Mutating a nanobody against dynein light chain

The target, dynein light chain: MAEDLKVVIKSVDMGEEMQSEAIEVTTQAVKQSVQEKDMAAHIKREFDKKYQPTWHCIVGKSFGSYVTHETKHFIYFYIGNLAVLLFKSG

The starting nanobody, numbered sequentially like the target: QVQLQESGGGLVQAGGSLRLSCAGSGRLPDDLRVAWFRQAPGKEREFVSSITLEGKLLVYRDSVKGRFTIARDNAANAVYLQMNSLKPEDTAVYYCAARELGSRYYYWGQGTQVTVSS

Folding the sequences together gives this model.
Amino acid sequence: MAEDLKVVIKSVDMGEEMQSEAIEVTTQAVKQSVQEKDMAAHIKREFDKKYQPTWHCIVGKSFGSYVTHETKHFIYFYIGNLAVLLFKSG
Amino acid sequence: QVQLQESGGGLVQAGGSLRLSCAGSGRLPDDLRVAWFRQAPGKEREFVSSITLEGKLLVYRDSVKGRFTIARDNAANAVYLQMNSLKPEDTAVYYCAARELGSRYYYWGQGTQVTVSS
């Protein structure tokens, strides 16, 4: 059986329910995908659909980032060993 | 929908521990997602930790990871938050909130005060 997934929210500017949705969509993306780029695509597409374009998502074990985001539309978290950056800009 | 009641708050010295409990009016459904939020005076309410009651997904804000542990009790009647190594910055009203599978929205308990003195 799979072990419990642990998520650590590192930085957030996002409403409580949207935060929960980000984590749930990501949990599904990780279960359904092998490659990090496919996980990012899944998450971005779901958020564009649910919360209107334009969302951006990066998934990886190690990356630097410096981005500008719309207020209340930013979350950065780890799920297991993967870092996930999800934000809306544009 | 199960009603939520927090308990276990109080006054504690820095470095101390408290255990908060979030009890349902009945057995908590296994597909329930339970979260703790906190609100300090003059600040916006913030996420602290959450668990799905099947125990598959644990979420912590970074500032409490390693100090706080969320778990459900053996009978699944409550979720508790074990808070160790408490700091004055942890002083807040702590709220339990729950979200059912398929719902976008949390429903909330009444809150319990935690005060950490230096």
């Amino acid at each position: 059986m799979a072990e419990d997934l642990k998520v650590v929210i590192k930085s957030v500017d996002m409403g409580e329910e949207m935060q929960s949705e980000a984590i749930e969509v990501t949990t599904q993306a990780v279960k359904q995908s092998v490659q990090e780029k496919d996980m990012a695509a899944h998450i971005k597409r779901e958020f564009d659909k649910k919360y209107q374009p334009t969302w951006h998502c990066i998934v990886g074990k190690s990356f630097g980032s410096y981005v500008t985001h719309e207020t209340k539309h930013f979350i950065y978290f780890y799920i297991g060993n993967l870092a996930v950056l999800l934000f809306k800009s544009g | 929908q199960v009603q939520l009641q927090e308990s276990g708050g109080g006054l504690v010295q820095a470095g101390g521990s408290l255990r908060l409990s979030c009890a349902g009016s009945g057995r908590l459904p296994d597909d329930l997602r339970v979260a703790w939020f906190r609100q300090a005076p003059g600040k916006e309410r913030e996420f602290v930790s959450s668990i799905t009651l099947e125990g598959k997904l644990l979420v912590y804000r970074d500032s409490v990871k390693g100090r706080f542990t969320i778990a459900r009790d053996n009978a699944a009647n409550a979720v508790y938050l074990q808070m160790n190594s408490l700091k004055p910055e942890d002083t807040a009203v702590y709220y339990c909130a729950a979200r059912e599978l398929g719902s976008r929205y949390y429903y909330w308990g009444q809150g319990t005060q935690v005060t950490v003195s230096s």

The structures and binding effects described here, however plausible, are computed rather than measured.

When Leu58→Asn + Val59→Thr + Arg99→Glu + Tyr106→Phe is introduced into the starting nanobody, predicted binding is greatly weakened. No reliable complex is obtained. In the parent, meaning the best design so far, Val59 rests against the target's Val7, Ile9 and Ile23, and Arg99 forms salt bridges with its Glu21 and Glu24. A hydroxyl among hydrophobic groups and a carboxylate among acids are both plausible liabilities.

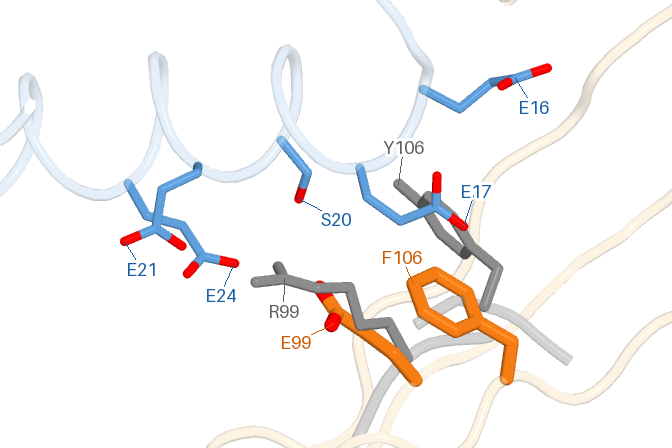
Arg99→Glu and Tyr106→Phe on the parent's pose near target Glu16, Glu17, Glu21 and Glu24, with old side chains gray, new ones orange and target residues blue. Here and below, any dashes link polar atoms that lie close in one sampled model; some don't hold up in repeat predictions, and the text doesn't count them.

Gly55→Arg + Leu58→Pro + Tyr105→Ile + Tyr106→Phe renders the modelled binder far less sticky toward the target. The parent's Leu58 makes backbone hydrogen bonds with target Leu5 and Val7, as neighbouring strands do in a β-sheet. Proline has no amide hydrogen and could break this pairing, although the mutant's position is too uncertain to confirm it.

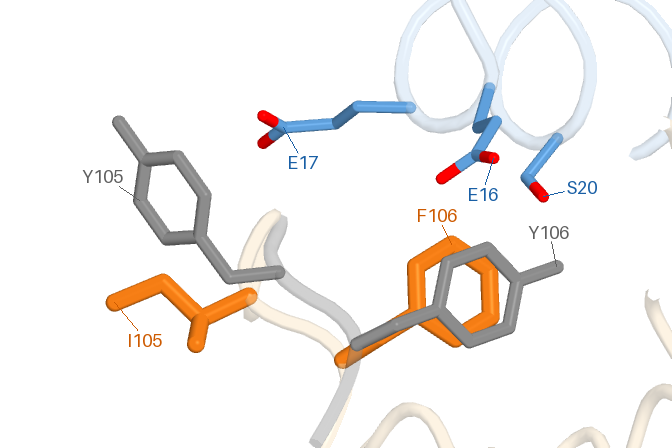
Tyr106→Phe and Tyr105→Ile beside target Glu16, Glu17 and Ser20.

Arg33→Glu + Gly55→Glu + Lys56→Arg + Tyr105→Lys is a predicted gain for binding. The new Glu55 forms a salt bridge with target Lys31, and Arg56 adds one with target Asp4 while keeping the backbone bond to Leu5. Binder residue 33 trades its salt bridge with target Glu24 for a hydrogen bond to Ser20, and Lys105 only grazes target Glu17, where the tyrosine packed. Better charge pairing may explain the gain, but no mutation is isolated. This design becomes the parent.

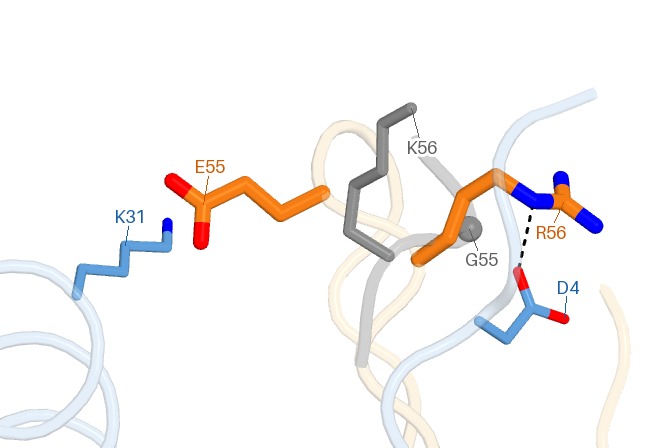
Lys56→Arg and Gly55→Glu with target Asp4 and Lys31.

With Leu57→Phe + Leu58→Val + Arg104→Glu + Tyr106→Leu in place, the target is predicted to be engaged far worse than by the parent. The parent's Leu57 and Leu58 lie along the target's strand, Arg104 hydrogen-bonds to target Tyr51, and Tyr106 covers target Glu16, Glu17 and Ser20. Contacts to both strand and helix are put at risk, and no trustworthy arrangement emerges to show which matters more.

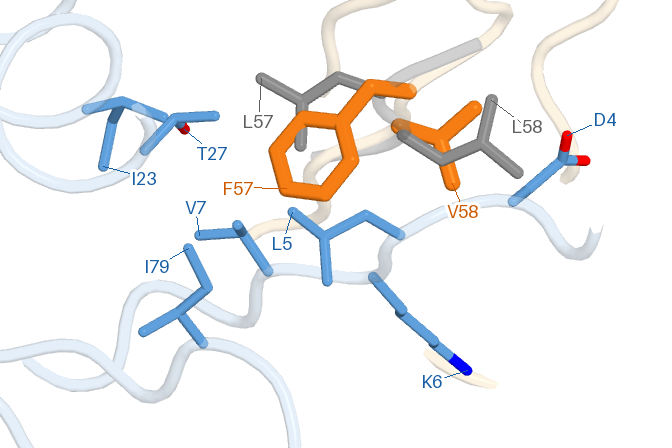
Leu57→Phe and Leu58→Val on the parent's pose near target Asp4, Leu5, Val7 and Ile23.

For Arg56→Glu + Leu57→Met + Val59→Ala + Tyr106→Trp, the computed binding outlook is strongly negative. The new contacts cannot be assigned, but the old ones suggest reasons. Glutamate at binder position 56 would face target Asp4 with a like charge, and alanine at 59 would fill less of the hydrophobic patch than valine.

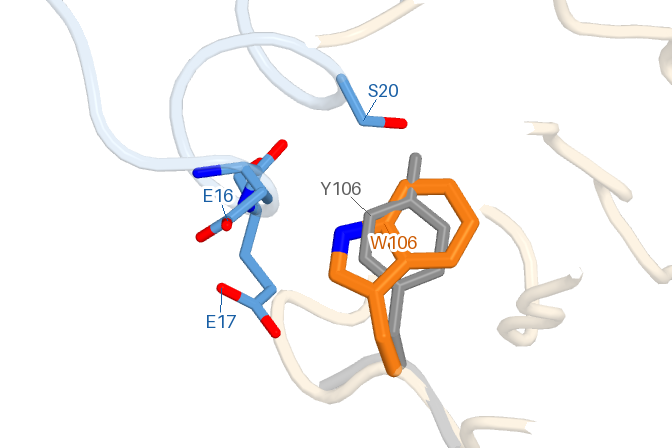
Tyr106→Trp on the parent's pose near target Glu16, Glu17 and Ser20.

When Leu58→Phe + Val59→Trp + Arg104→Ile + Tyr106→Asn is introduced into the parent, predicted binding falls sharply. The binder has no well-defined placement. Tryptophan is probably too bulky for the space that Val59 occupies against target Val7, Ile9 and Ile23. The binder also gives up the aromatic ring at 106 and the arginine that reached target Tyr51.

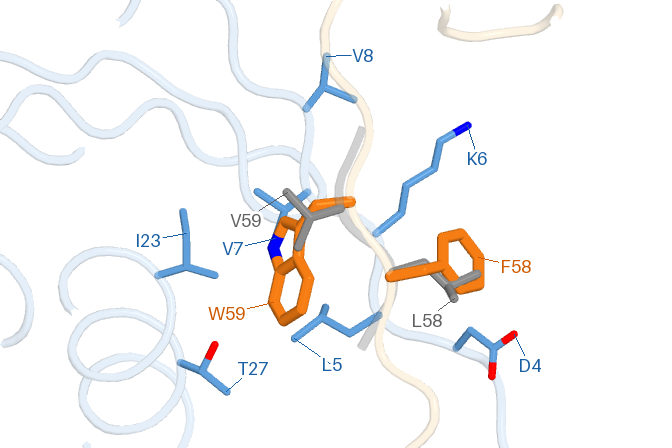
Val59→Trp and Leu58→Phe on the parent's pose near target Leu5, Val7 and Ile23.

Leu32→Asp + Glu33→Arg + Leu53→Pro + Gly102→Arg leaves the modelled binder about as sticky as before. Binder residues 32, 53 and 102 make no lasting contact in this design, and the restored Arg33 hydrogen-bonds to target Ser20 as the glutamate did. A serine hydroxyl can donate or accept, which may be why either charge is tolerated. Some contacts elsewhere lapse, including the salt bridge from Arg56 to target Asp4. The parent is retained.

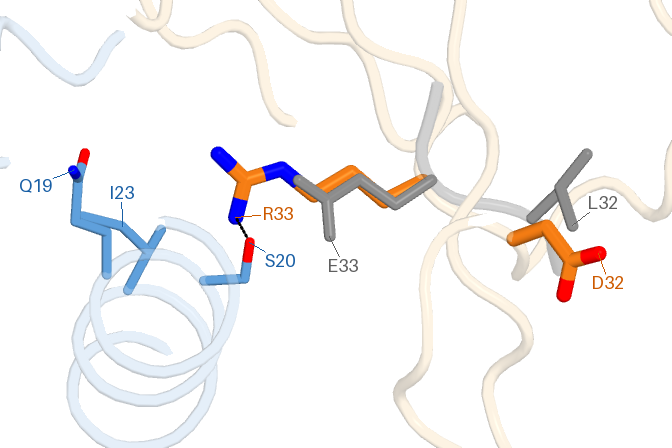
Glu33→Arg and Leu32→Asp with target Gln19, Ser20 and Ile23.

Glu55→Gln + Arg56→Trp + Leu57→Phe + Arg99→Lys is a large predicted loss for binding. It removes the charges that paired with target Lys31 and Asp4. Lysine keeps the charge at binder position 99, but may not span target Ser20 and Glu24 as arginine's broad guanidinium group does. Without a credible complex, these remain inferences.

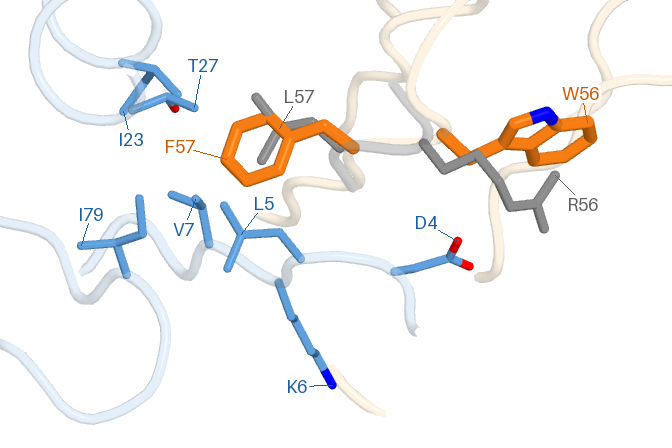
Leu57→Phe and Arg56→Trp on the parent's pose near target Asp4, Leu5, Ile23 and Thr27.

With Leu58→Gln + Val59→Leu + Arg99→Asn + Tyr106→Lys in place, the target is expected to be engaged much more poorly. The geometry is unresolved, but a short, neutral asparagine cannot replace the salt bridge from Arg99 to target Glu24. Lysine at binder position 106 might seem suited to target Glu16 and Glu17, yet it sacrifices the ring that lay against them, and its charge does not rescue the design.

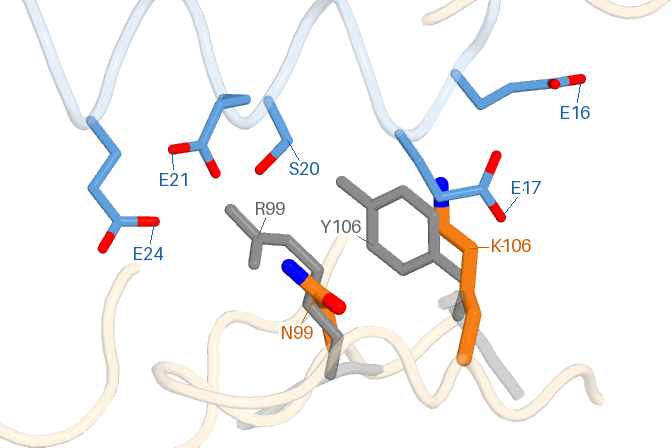
Tyr106→Lys and Arg99→Asn on the parent's pose near target Glu16, Glu17, Ser20 and Glu24.

The predicted outlook for Glu55→Asp + Leu58→Ile + Arg99→Tyr + Gly102→Arg is strongly unfavourable. No convincing binding mode is found. Tyrosine cannot supply the charge that Arg99 offered target Glu24, and even the conservative mutations alter geometry: aspartate shortens the reach toward target Lys31, and isoleucine branches right beside the paired backbone.

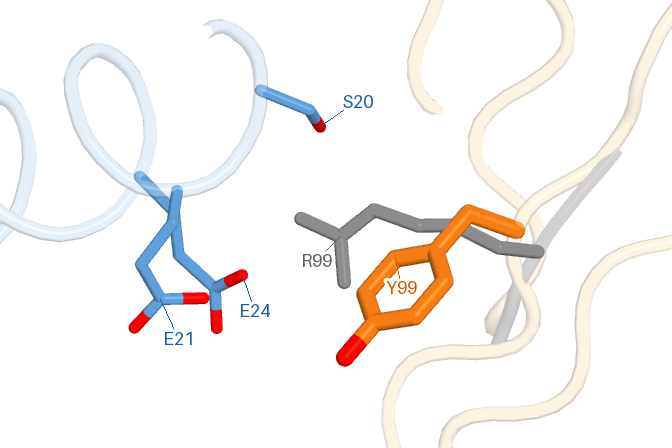
Arg99→Tyr on the parent's pose near target Ser20, Glu21 and Glu24.

When Glu33→Gln + Glu55→Gln + Val59→Ala + Tyr106→His is introduced, computed binding is much weaker. Here the new contacts can be read. Ala59 still touches target Val7 but loses Ile9 and Ile23, while His106 retains only the packing against target Glu17. Gln55 makes a hydrogen bond to target Lys31 in place of the salt bridge, and Gln33 loses the bond to target Ser20. The loss plausibly reflects this widespread thinning of the interface.

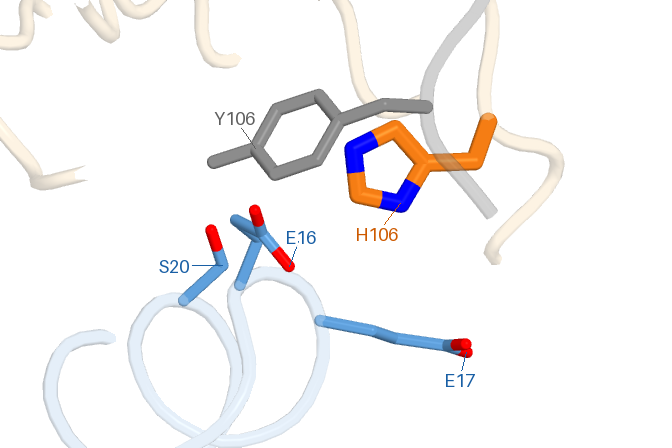
Tyr106→His beside target Glu16, Glu17 and Ser20.

Leu28→Ile + Leu32→Trp + Leu53→Glu + Arg104→Lys is predicted to make the binder stickier. Binder residues 28, 32 and 53 have no persistent target contact before or after, and Lys104 merely brushes target Glu17, whereas the arginine bonded to Tyr51. Elsewhere, Arg56 gains a hydrogen bond to the backbone of target Ala2, and Glu55 gains one to target Gln28 but comes close to target Glu24. The salt bridges from Glu55 to target Lys31 and from Arg99 to target Glu24 disappear. These mixed changes do not explain the improvement. All four mutations pass into the new parent.

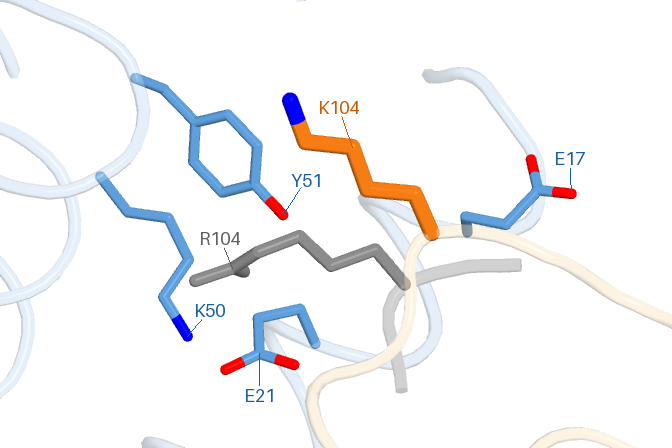
Arg104→Lys with target Glu17, Glu21, Lys50 and Tyr51.

Arg56→Tyr + Leu57→Gly + Leu58→Lys + Tyr106→Arg is a heavy loss for modelled binding. In the parent, residues 56 to 58 hold the target's N-terminal segment, between Ala2 and Val7. Glycine removes the side chain that rested on target Leu5 and probably loosens the binder's strand, while the ring at 106 is lost as well. The resulting complex is too uncertain to interpret.

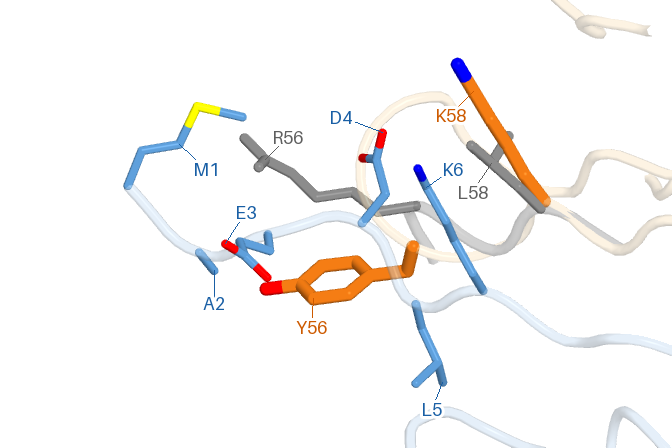
Arg56→Tyr and Leu58→Lys on the parent's pose near target Met1 through Lys6.

With Val59→Asp + Arg99→Tyr in place, predicted engagement of the target is far poorer. Aspartate would bury a charge against target Val7, Ile9 and Ile23, and tyrosine forfeits the salt bridge that this parent's Arg99 makes with target Glu21. Either could be enough, and there is no dependable structure to decide between them.

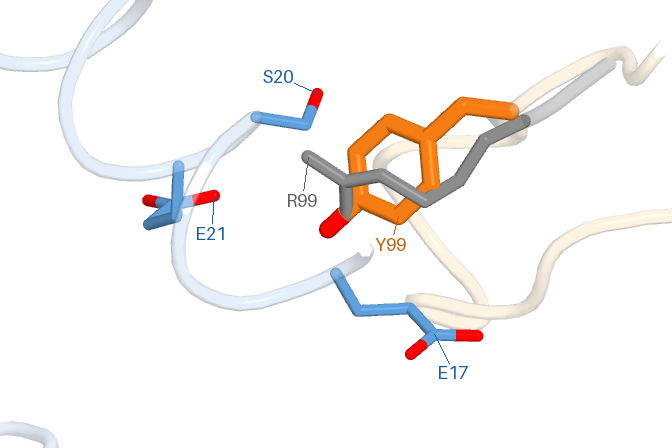
Arg99→Tyr on the parent's pose near target Glu17, Ser20 and Glu21.

For Arg56→Pro + Leu101→Asp, the computed binding outlook is very poor. The binder cannot be placed with confidence. Proline removes the side chain that reached target Ala2 and Asp4 and may distort the backbone pairing with Leu5. Aspartate puts a negative charge where the binder's Leu101 leaned on target Glu24, so repulsion may contribute too.

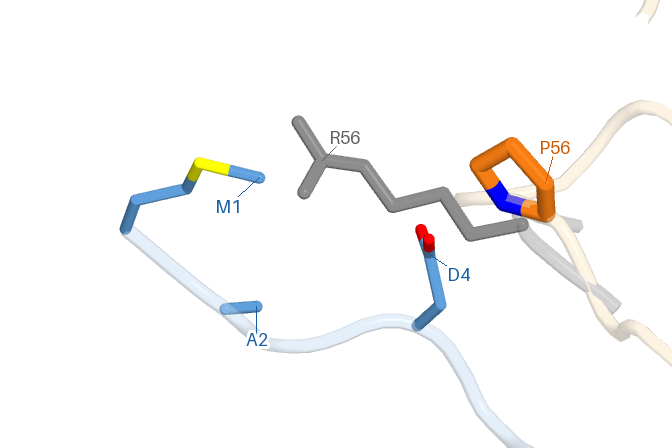
Arg56→Pro on the parent's pose near target Met1, Ala2 and Asp4.

When Arg56→Ala + Leu57→Ala + Leu58→Ala + Tyr106→His is introduced, binding is predicted to weaken severely. Alanine can still make backbone hydrogen bonds, yet no clear complex forms. This suggests that strand pairing needs support from side chains lying against target Asp4, Leu5 and Lys6, although the histidine at binder position 106 could also be responsible.

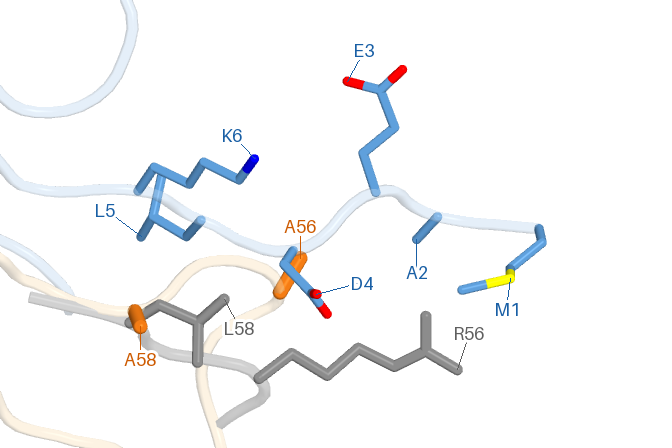
Leu58→Ala and Arg56→Ala on the parent's pose near target Met1 through Lys6.

Leu57→Phe + Val59→Leu + Leu101→Ile + Gly102→His renders the modelled binder much less sticky. Binder residues 57 and 59 stay hydrophobic but grow, so the target surface around Leu5, Val7 and Ile23 may be selective for shape. Histidine also adds bulk where Gly102 skimmed target Glu21. The mutant's own contacts remain undetermined.

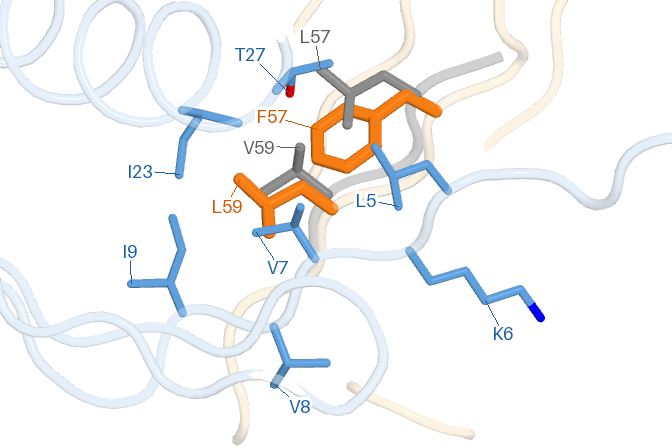
Leu57→Phe and Val59→Leu on the parent's pose near target Leu5, Val7, Ile9 and Ile23.

Leu101→Arg + Tyr106→Phe is a gain for predicted binding. Phe106 still lies against target Glu16 and Glu17, though without the backbone hydrogen bond to Glu17, so the tyrosine hydroxyl appears dispensable. Arg101 makes only glancing contact with target Glu24, but Arg99 recovers its salbridge to that residue. The binder's Glu55 no longer crowds target Glu24, although its Glu33 now does. Extra positive charge near the acidic helix may help, but neither mutation is tested alone. Both are kept.

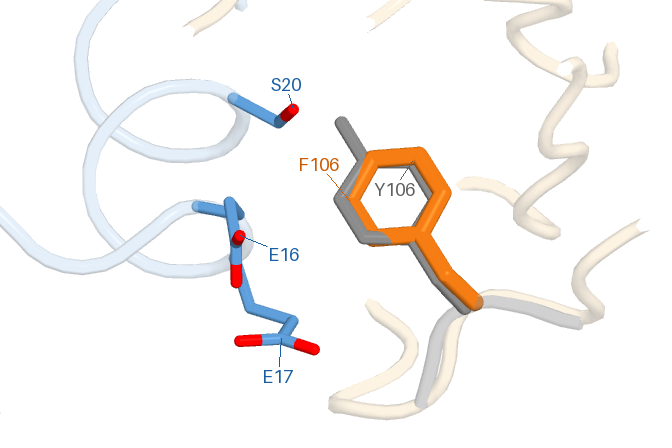
Tyr106→Phe beside target Glu16, Glu17 and Ser20.

This last design is the best overall and is predicted to bind far better than the starting nanobody. It carries Leu28→Ile + Leu32→Trp + Arg33→Glu + Leu53→Glu + Gly55→Glu + Lys56→Arg + Leu101→Arg + Arg104→Lys + Tyr105→Lys + Tyr106→Phe.

Its sequence: QVQLQESGGGLVQAGGSLRLSCAGSGRIPDDWEVAWFRQAPGKEREFVSSITEEERLLVYRDSVKGRFTIARDNAANAVYLQMNSLKPEDTAVYYCAARERGSKKFYWGQGTQVTVSS

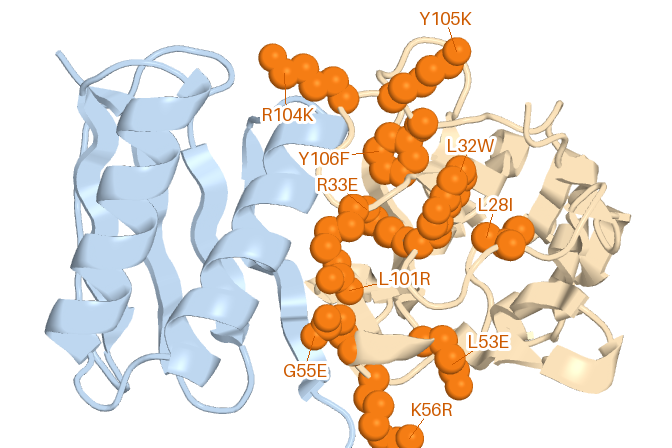
The final complex, with the target pale blue, the binder pale orange and side chains that differ from the start as orange spheres.

The predictions favour a binder that pairs with the target's strand while matching the charges of its nearby helix. The backbones of binder residues 56, 58, 60 and 62 bond to target Leu5, Val7 and Ile9, supported by the aliphatic side chains of Leu57, Leu58 and Val59. Every design that alters any of these three fares far worse, though always alongside other mutations. Complementary charges surround this core: binder Glu55, Arg56 and Asp62 meet target Lys31, Asp4 and Lys10, and the framework's Glu44 and Arg45 meet target Lys72 and Glu16.

Against the acidic helix, the predictions favour arginine at binder position 99, reaching target Glu21 and Glu24, and phenylalanine or tyrosine at 106, lying over target Glu16 and Glu17. The framework aromatics Phe37, Phe47 and Trp108 add packing. Binder positions 28, 32, 33, 53, 101, 104 and 105 leave room for variation. The changes to avoid, as far as grouped mutations can show, are proline or glycine in the pairing strand, a different size or polarity at 57 to 59, acidic side chains at 56, 99 or 101, and the loss of either Arg99 or the six-membered ring at 106.